# A nanobody against an antibiotic biosynthesis monooxygenase

The starting design is a 113-residue nanobody that sits across a helical stretch and a neighbouring strand of its target, an antibiotic biosynthesis monooxygenase from Alphaproteobacteria. All structures and rankings here are computed estimates, untested by experiment.

Target sequence: MALLHTAHLRVREEAIEPFRVRLLRHAATSLEREEGCHRFDFSQERSDPTLFLLIEVYADDEALRIHRESAHYLAFRADVQDWVVERHWWFWNDCAPAPQNASGDGVSKEHSGSRIGS

Starting nanobody: DVQLQASGGGSVQAGGSLRLSCVASQNISSLDLMGWYRQVPGSQRERVALIHATVTNYAGSVEGRFTISRDNAKNSIYLQMNNLKPEDSAVYYCRADGTRYYWGQGTQVTVSS

Modelled complex:
């Protein structure tokens, strides 16, 4: 079952552009190297360019584990570690039953990590 | 807030070993990236080693000599430092990245020739 992961990353003002460039490379690397990474998009908040939204879709929990345990993931985290000042992240399950032929999965605001199964 | 307490520093002769420990005040399962930095007076802190899950990253100057490890049951990370050199003398800090970023108090490592 597909796993949706979202994150909010806030960066230092001076790091906006180098972070954006590095994140673009990380997204491309993830899509290129990981069979189970189906989507990796990001956006900046409309009135606050220090705030980034990441939207990632993985084939299943194993695909997410492969991503987070990869050398390229740790390289990304290391490269941006001093630029990022705050991180929030969530894991989302599909609603049951899943809509057939519907556009896109819904994104929930609820934190998914510790409440999976509720 | 997460509080990090580093320990295990001390004085040792070149070629010796030390093991640093960093204990977190709460469950480190919510802290996904942890690591060690070091600093000599008048210089910037430099990354020494990072760990996320089982994946590790080392500065080139310590690779092959230092080993970072993580024990979630003890809310701790460790730095095993072998074949120590005088240039490894520094204050060592642990760092944890979760929702926010946390630094521990330093522990002094002094390597004499």
């Amino acid at each position: 079952m597909a796993l949706l992961h979202t994150a909010h990353l806030r960066v230092r003002e001076e790091a906006i552009e180098p972070f954006r460039v590095r994140l673009l490379r990380h997204a491309a690397t993830s899509l290129e190297r990981e069979e189970g990474c189906h989507r990796f998009d990001f956006s900046q908040e409309r009135s606050d360019p220090t705030l980034f939204l990441l939207i990632e879709v993985y084939a299943d929990d194993e695909a997410l584990r492969i991503h987070r345990e990869s050398a390229h993931y740790l390289a990304f985290r290391a490269d941006v570690q001093d630029w990022v000042v705050e991180r929030h992240w969530w894991f989302w399950n599909d609603c049951a039953p899943a809509p057939q032929n519907a556009s896109g999965d819904g994104v929930s605001k609820e934190h998914s990590g510790s409440r999976i199964g509720s | 807030d997460v509080q990090l307490q580093a320990s295990g520093g001390g004085s040792v002769q070149a070629g010796g070993s030390l093991r640093l420990s960093c204990v977190a005040s709460q469950n480190i399962s919510s802290l996904d990236l942890m690591g060690w930095y070091r600093q000599v007076p008048g210089s910037q802190r430099e990354r020494v080693a990072l760990i996320h899950a089982t994946v590790t990253n080392y500065a080139g100057s310590v690779e092959g000599r230092f080993t970072i490890s993580r024990d979630n049951a003890k809310n701790s990370i460790y730095l095993q430092m072998n074949n120590l050199k005088p240039e490894d003398s520094a204050v060592y800090y642990c760092r944890a990245d979760g929702t926010r970023y946390y630094w521990g108090q330093g522990t002094q490592v002094t390597v004499s020739s």

Numbering runs sequentially along each chain, without an antibody scheme. Residues numbered 68 to 91 below are the target's, and all others are the binder's.

CDR2 covers the target's helical surface from Arg68 to Ala78. CDR1 meets its arginines, and CDR3 reaches from Gln81 and Asp82 to the strand around Arg87. The framework contributes Tyr37, hydrogen-bonded to Gln81, and Arg47, resting against Ala78. Each candidate is compared with the parent sequence, the best design up to that point.

## CDR3 and the helix-to-strand junction

The first candidate combines Arg95His and Thr99Val in CDR3. Arg95 lies against the target's Gln81, hydrogen-bonds to its backbone and forms a salt bridge with Asp82, while Thr99 pairs backbone to backbone with Arg87 and touches His88. Predicted affinity falls. No reliable pose emerges, so the cause is uncertain, though histidine is shorter than arginine and usually uncharged.

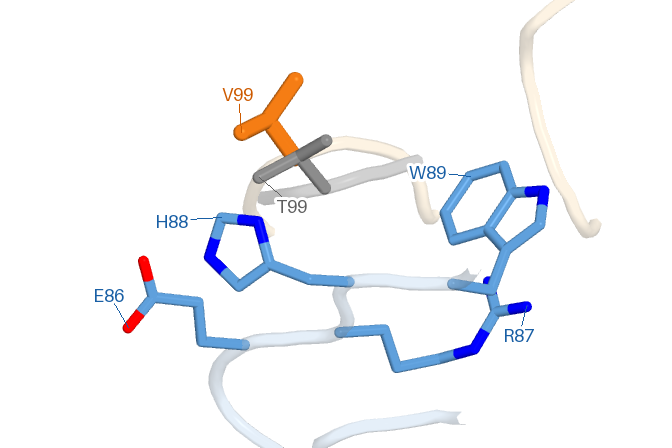
Thr99Val, overlaid on the parent's pose near target Glu86 to Trp89, with the old side chain gray, the new one orange and target residues blue. Dashes in these pictures mark polar contacts in a single prediction; the description keeps to bonds found in a majority of the models.

Arg95Gln comes next, with Asp97Asn, whose original aspartate hydrogen-bonds to the target's Gln81. This candidate ranks lower. Gln95 still bonds to Gln81 and Tyr101 gains contact with it, but the Asp82 salt bridge is gone and Asn97 only grazes Arg77 and Gln81. Neutral amides seem to serve this polar patch less well than the charged pair.

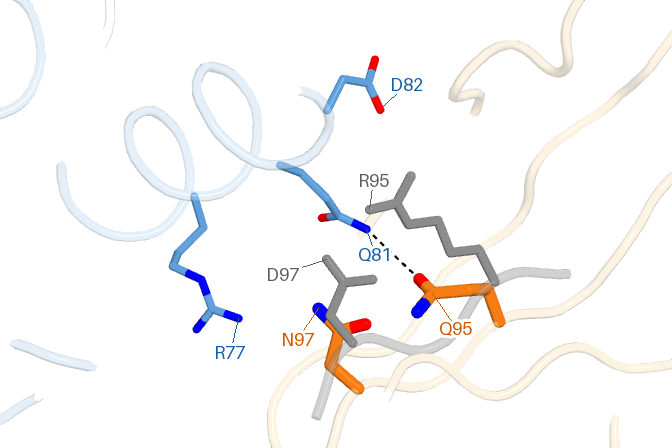
Arg95Gln and Asp97Asn beside target Arg77, Gln81 and Asp82.

## The helix face and the strand edge

Leu50Gln alters a CDR2 residue that covers the target's Leu74 and Ala78, and Tyr101Phe alters a CDR3 residue lying against Val84 and Val85. Predicted binding is much weaker, and the binder cannot be placed with confidence. A polar amide plausibly suits the hydrophobic helix face poorly, although this pair alone cannot establish that.

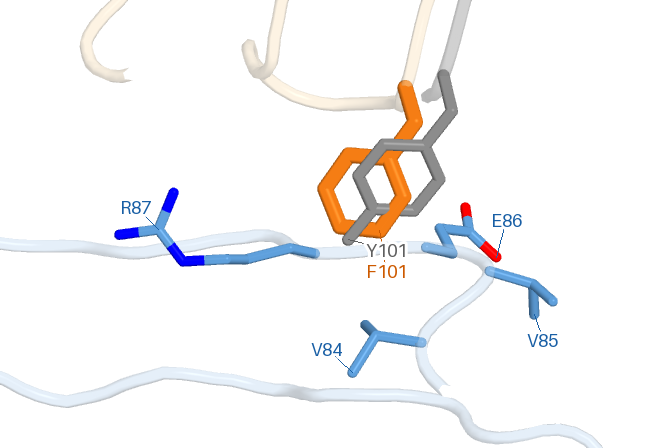
Tyr101Phe near target Val84 to Arg87.

His52 in CDR2 rests against the target's Arg68 and Tyr73 and hydrogen-bonds to the Arg68 backbone, while Gly98 in CDR3 lightly brushes Arg87 and Trp89. With His52Gly and Gly98Leu, the design scores far below the parent sequence. Its pose is uncertain. One substitution may leave a hollow over the helix, and the other may crowd the strand.

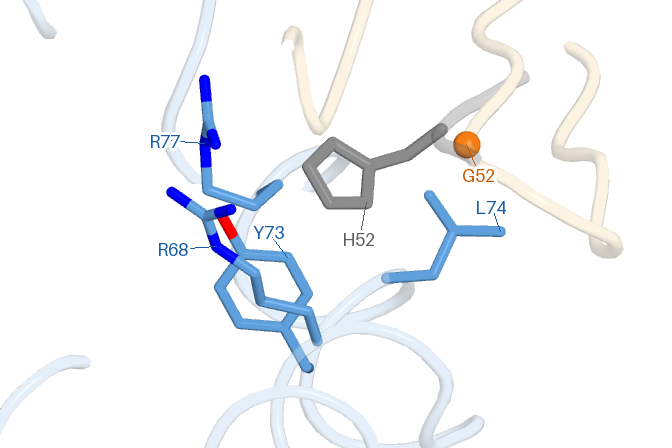
His52Gly with target Arg68, Tyr73, Leu74 and Arg77.

Leu33Asn replaces the CDR1 leucine that leans on the target's Arg77, and is paired with Tyr101Phe at the Val84 and Val85 contact. Predicted affinity falls sharply, again without a dependable pose. Arginine has a hydrocarbon stem beneath its charged tip, and leucine probably covers that stem better than asparagine can.

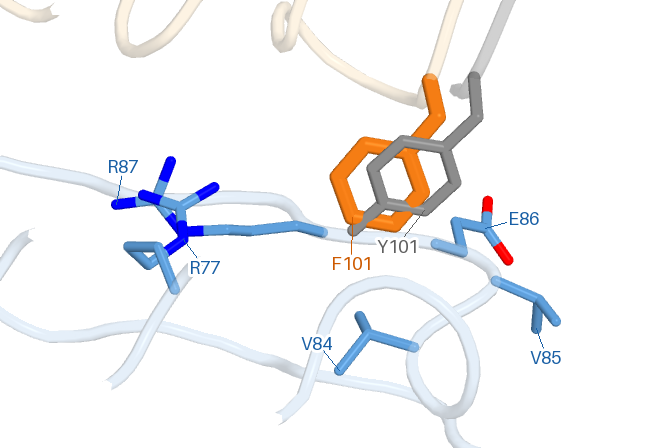
Tyr101Phe with target Arg77 and Val84 to Arg87.

Tyr101Phe now accompanies His52Phe, which exchanges the ring lying against the target's Arg68 and Tyr73. The ranking is essentially unchanged, and the parent sequence stays. Phe52 keeps both neighbours without the hydrogen bond, and Phe101 extends its contacts to Glu86 and Arg87. Since Phe101 is tolerated here, suspicion for the earlier losses shifts to Leu50Gln and Leu33Asn.

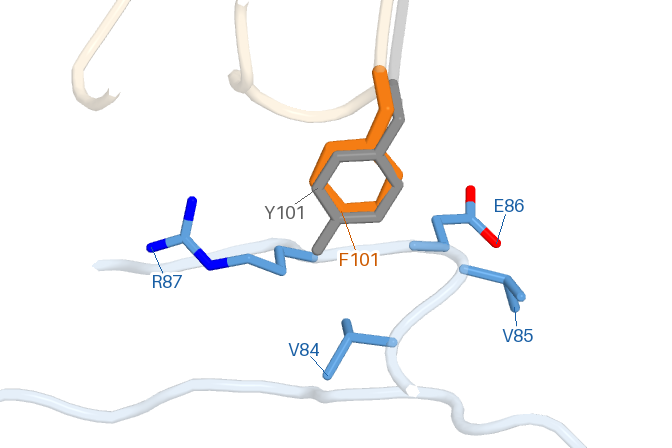
Tyr101Phe alongside target Val84, Val85, Glu86 and Arg87.

## Around Glu69 and the arginine cluster

Val55Thr changes a CDR2 residue touching the target's Glu69 and Leu74, while Tyr101His changes the ring against Val84 and Val85. Predicted binding is much stronger, and this candidate becomes the parent sequence. Thr55 retains valine's contacts and adds a hydrogen bond to the Glu69 backbone. His101 keeps only a faint contact with Val84, and Asp32 now touches Trp89. Threonine's hydroxyl on a valine-like shape is an appealing explanation, but the two substitutions are not separated.

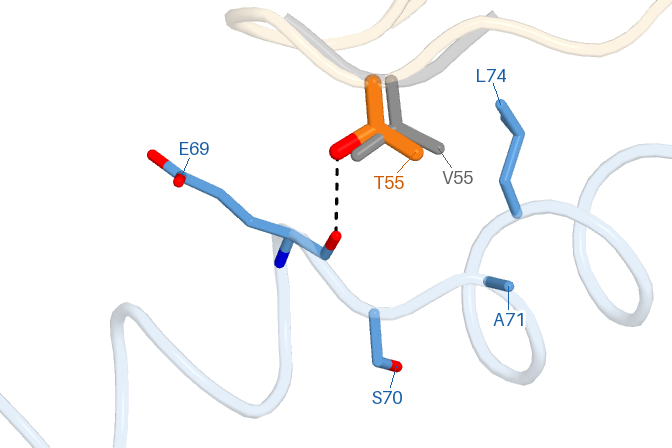
Val55Thr with target Glu69, Ser70, Ala71 and Leu74.

Asp32 in CDR1 forms salt bridges with the target's Arg68, Arg77 and Arg87, besides touching Trp89. Asp32Trp is tested with Arg95Ser, at the residue engaging Gln81 and Asp82. The candidate ranks about level with the parent sequence and is not kept. Trp32 just skims Trp89 and Ser95 makes no lasting contact, but the binder's Leu31 settles against Arg68, Trp89 and Phe91. That new packing may offset the lost salt bridges, which are evidently not indispensable in the model.

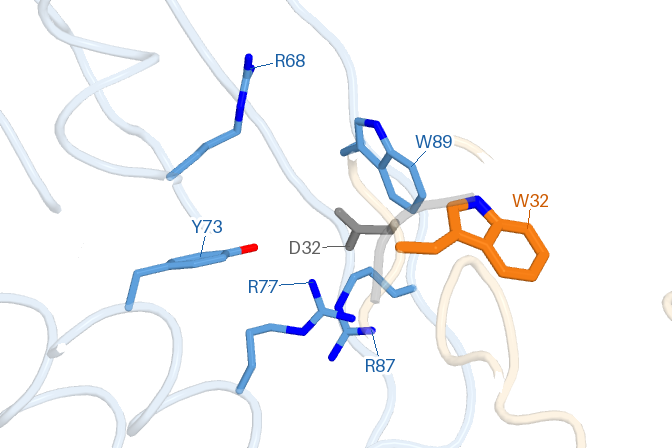
Asp32Trp among target Arg68, Tyr73, Arg77, Arg87 and Trp89.

His52Glu and Thr55Tyr both fall in CDR2, where histidine contacts the target's Arg68 and Tyr73 and threonine contacts Glu69 and Leu74. The pair is expected to hurt considerably. No convincing pose is found. Glu52 would bring negative charge near Glu69, and tyrosine may be too large for the space threonine fills.

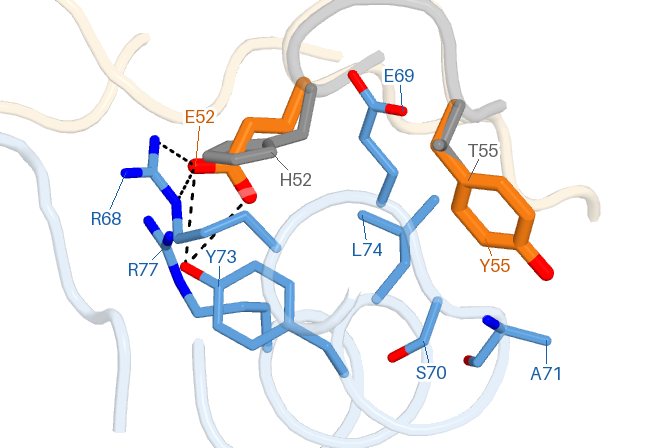
His52Glu and Thr55Tyr near target Arg68 to Ala71, Tyr73, Leu74 and Arg77.

Leu33Glu puts an acid where leucine meets the target's Arg77, and Gly98Asn adds a side chain where glycine skirts Arg87 and Trp89. This design ranks far lower and has no settled placement. An opposite charge near Arg77 is apparently not enough: the loss of nonpolar cover, crowding at position 98, or both may outweigh it.

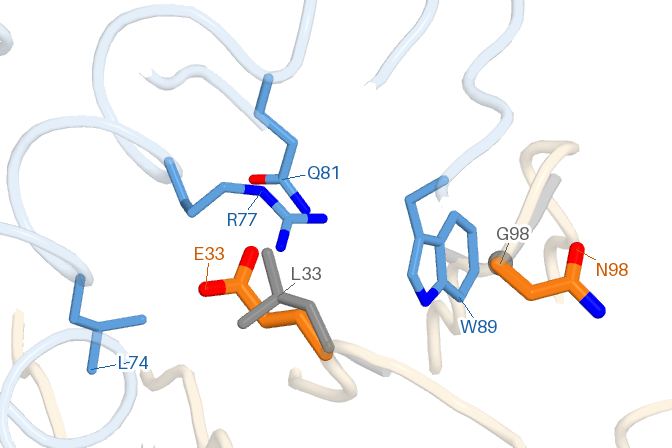
Leu33Glu and Gly98Asn, overlaid on the parent's pose, with target Leu74, Arg77, Gln81 and Trp89.

## CDR1 and CDR2 along the helix

Leu31Phe changes a CDR1 residue with no steady contact in the parent sequence, and His52Leu replaces the ring against the target's Arg68 and Tyr73. Predicted affinity rises, so both are carried forward. Leu52 nestles against Glu69, Tyr73 and Leu74, while Phe31 remains without a stable partner. In CDR3, the Gly98 backbone gains a hydrogen bond to Arg87, and Arg100 meets Glu86. Leucine's fit to the helix is the likelier cause, though an indirect effect of Phe31 remains possible.

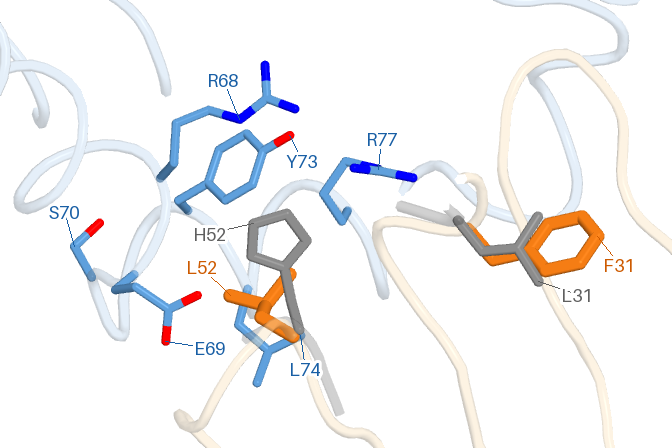
His52Leu and Leu31Phe with target Arg68 to Ser70, Tyr73, Leu74 and Arg77.

Leu33Phe and Leu50Thr reshape the leucines covering the target's Arg77 and its Leu74 and Ala78 patch, respectively. The result scores well below the parent sequence, with no trustworthy pose. Phenylalanine is hydrophobic but bulkier, and threonine is shorter and more polar, so shape may matter here as well as polarity.

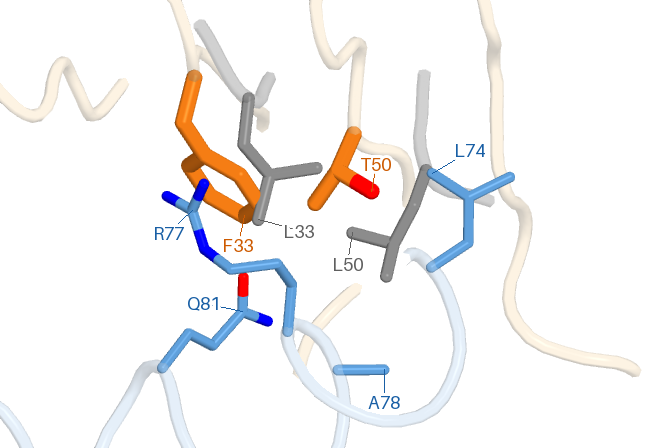
Leu33Phe and Leu50Thr facing target Leu74, Arg77, Ala78 and Gln81.

In the current parent sequence, Thr55 hydrogen-bonds to both the side chain and backbone of the target's Glu69, and Thr99 pairs with Arg87 and touches His88. Introducing Thr55Arg and Thr99Asp makes predicted binding far weaker. Arg55 spreads over Glu69, Ser70 and Ala71, but of its bonds to Glu69 only that to the backbone survives. Asp99 keeps the strand pairing and loses His88, while Arg47 gains a bond to Gln81. A long side chain probably cannot reproduce threonine's close fit, and Asp99 may be poorly placed near the acidic Glu86.

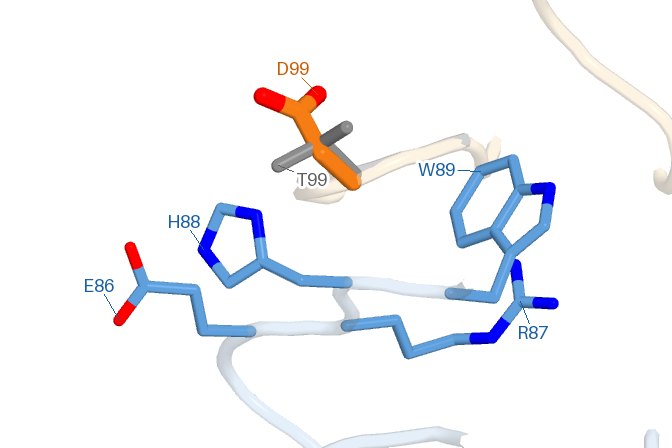
Thr99Asp beside target Glu86, Arg87, His88 and Trp89.

Leu33Ala trims the side chain against the target's Arg77, and Thr54Ser alters a CDR2 residue that bonds to Glu69 through both backbone and side chain. Predicted affinity falls steeply. Ala33 hardly reaches Arg77 or Gln81, Ser54 only brushes Glu69, and the binder shifts. Tyr37 trades Gln81 for Asp82, Arg47 bridges to Asp82 and Asn57 meets Ala78, while Leu50 leaves Leu74 and Asp32 loses Arg68.

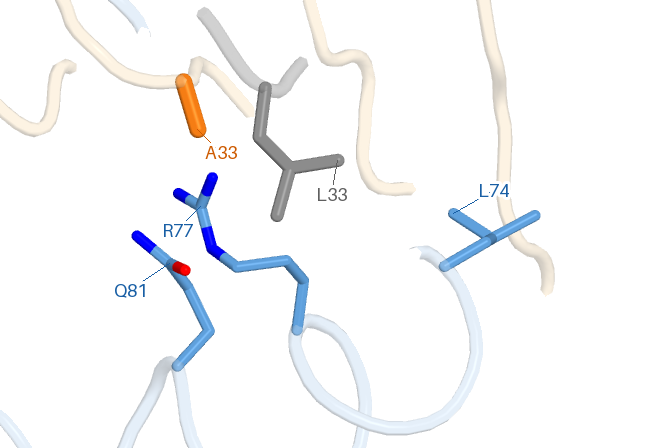
Leu33Ala near target Leu74, Arg77 and Gln81.

Leu33Ala is tried again at the Arg77 contact, now with Thr54Arg at the Glu69 contact. This candidate also ranks far lower. Arg54 forms a salt bridge with the target's Glu69, yet the binder shifts in much the same way, losing the same contacts. The shared alanine is the likely cause, suggesting that Leu33 holds the binder in register on the helix.

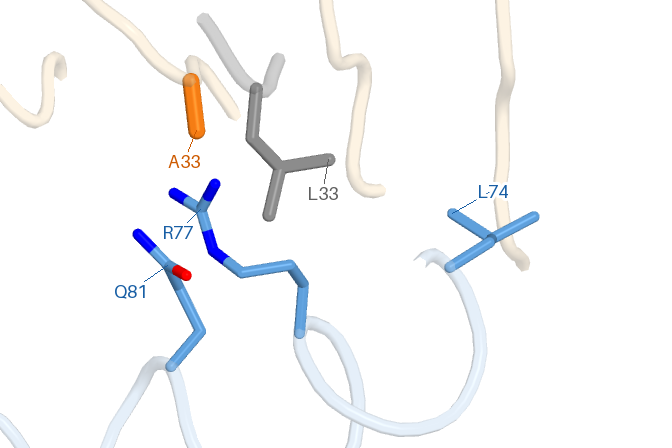
Leu33Ala with target Leu74, Arg77 and Gln81.

## CDR2 over Glu69 and Leu74

Thr54Ile replaces the threonine bonded to the target's Glu69, and Asn57Leu replaces an asparagine resting on Leu74. Together they are expected to help, and the candidate becomes the parent sequence. Ile54 loses the side-chain hydrogen bond but keeps the one from its backbone, and Leu57 stays against Leu74. The contact partners do not explain the gain, though leucine may be a better chemical match for Leu74.

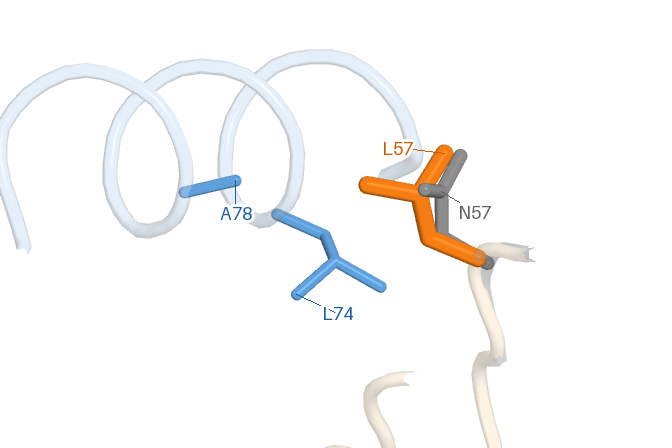
Asn57Leu near target Leu74 and Ala78.

Leu50Asn and Leu52Asn place amides where leucines cover the target's Leu74 and Ala78, and Glu69, Tyr73 and Leu74, respectively. Predicted binding weakens greatly. Asn50 makes only glancing contacts, Asn52 bonds to the Arg68 backbone, and Leu33 picks up Gln81. The backbones of Ala53, Ile54 and Thr55 all lose their bonds to Glu69, suggesting that hydrophobic packing also positions this loop.

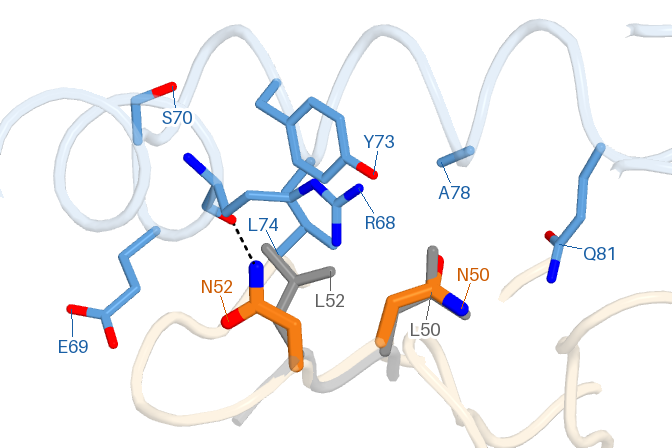
Leu52Asn and Leu50Asn with target Arg68 to Ser70, Tyr73, Leu74, Ala78 and Gln81.

## What this target wants from a binder

The best design carries Leu31Phe, His52Leu, Thr54Ile, Val55Thr, Asn57Leu and Tyr101His. It ranks far above the start, and its interface is predicted with confidence.

Best sequence: DVQLQASGGGSVQAGGSLRLSCVASQNISSFDLMGWYRQVPGSQRERVALILAITTLYAGSVEGRFTISRDNAKNSIYLQMNNLKPEDSAVYYCRADGTRHYWGQGTQVTVSS

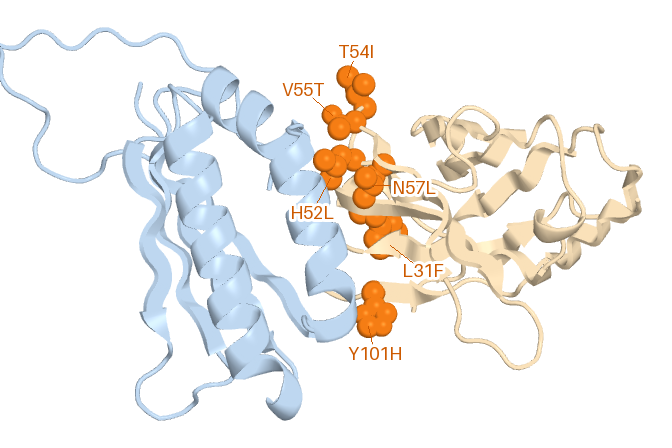
The whole final complex, with the target pale blue, the binder pale orange and side chains that differ from the start as orange spheres.

The predictions favor a hydrophobic cover over the target's helix: Leu33 on Arg77, Leu50 on Leu74 and Ala78, Leu52 on Tyr73 and Leu74, and Leu57 on Leu74. Beside it, the backbone of binder positions 53 to 55 and a compact Thr55 hydrogen-bond to Glu69.

Polar partners suit the rest of the site. Tyr37, Arg95 and Asp97 bond to the target's Gln81, Arg95 bridges to Asp82, and Asp32 to Arg77 and Arg87, although Asp32 and Arg95 can be replaced together at little predicted cost. Along the strand, Gly98 and Thr99 bond through their backbones to Arg87, and Arg100 pairs with Glu86. Position 101 tolerates several rings.

Because substitutions come in pairs, single-position lessons remain inferences. With that caution, the predictions argue against replacing Leu33 or Leu50, putting glycine, glutamate or asparagine at 52, enlarging Thr55, or giving Gly98 a side chain.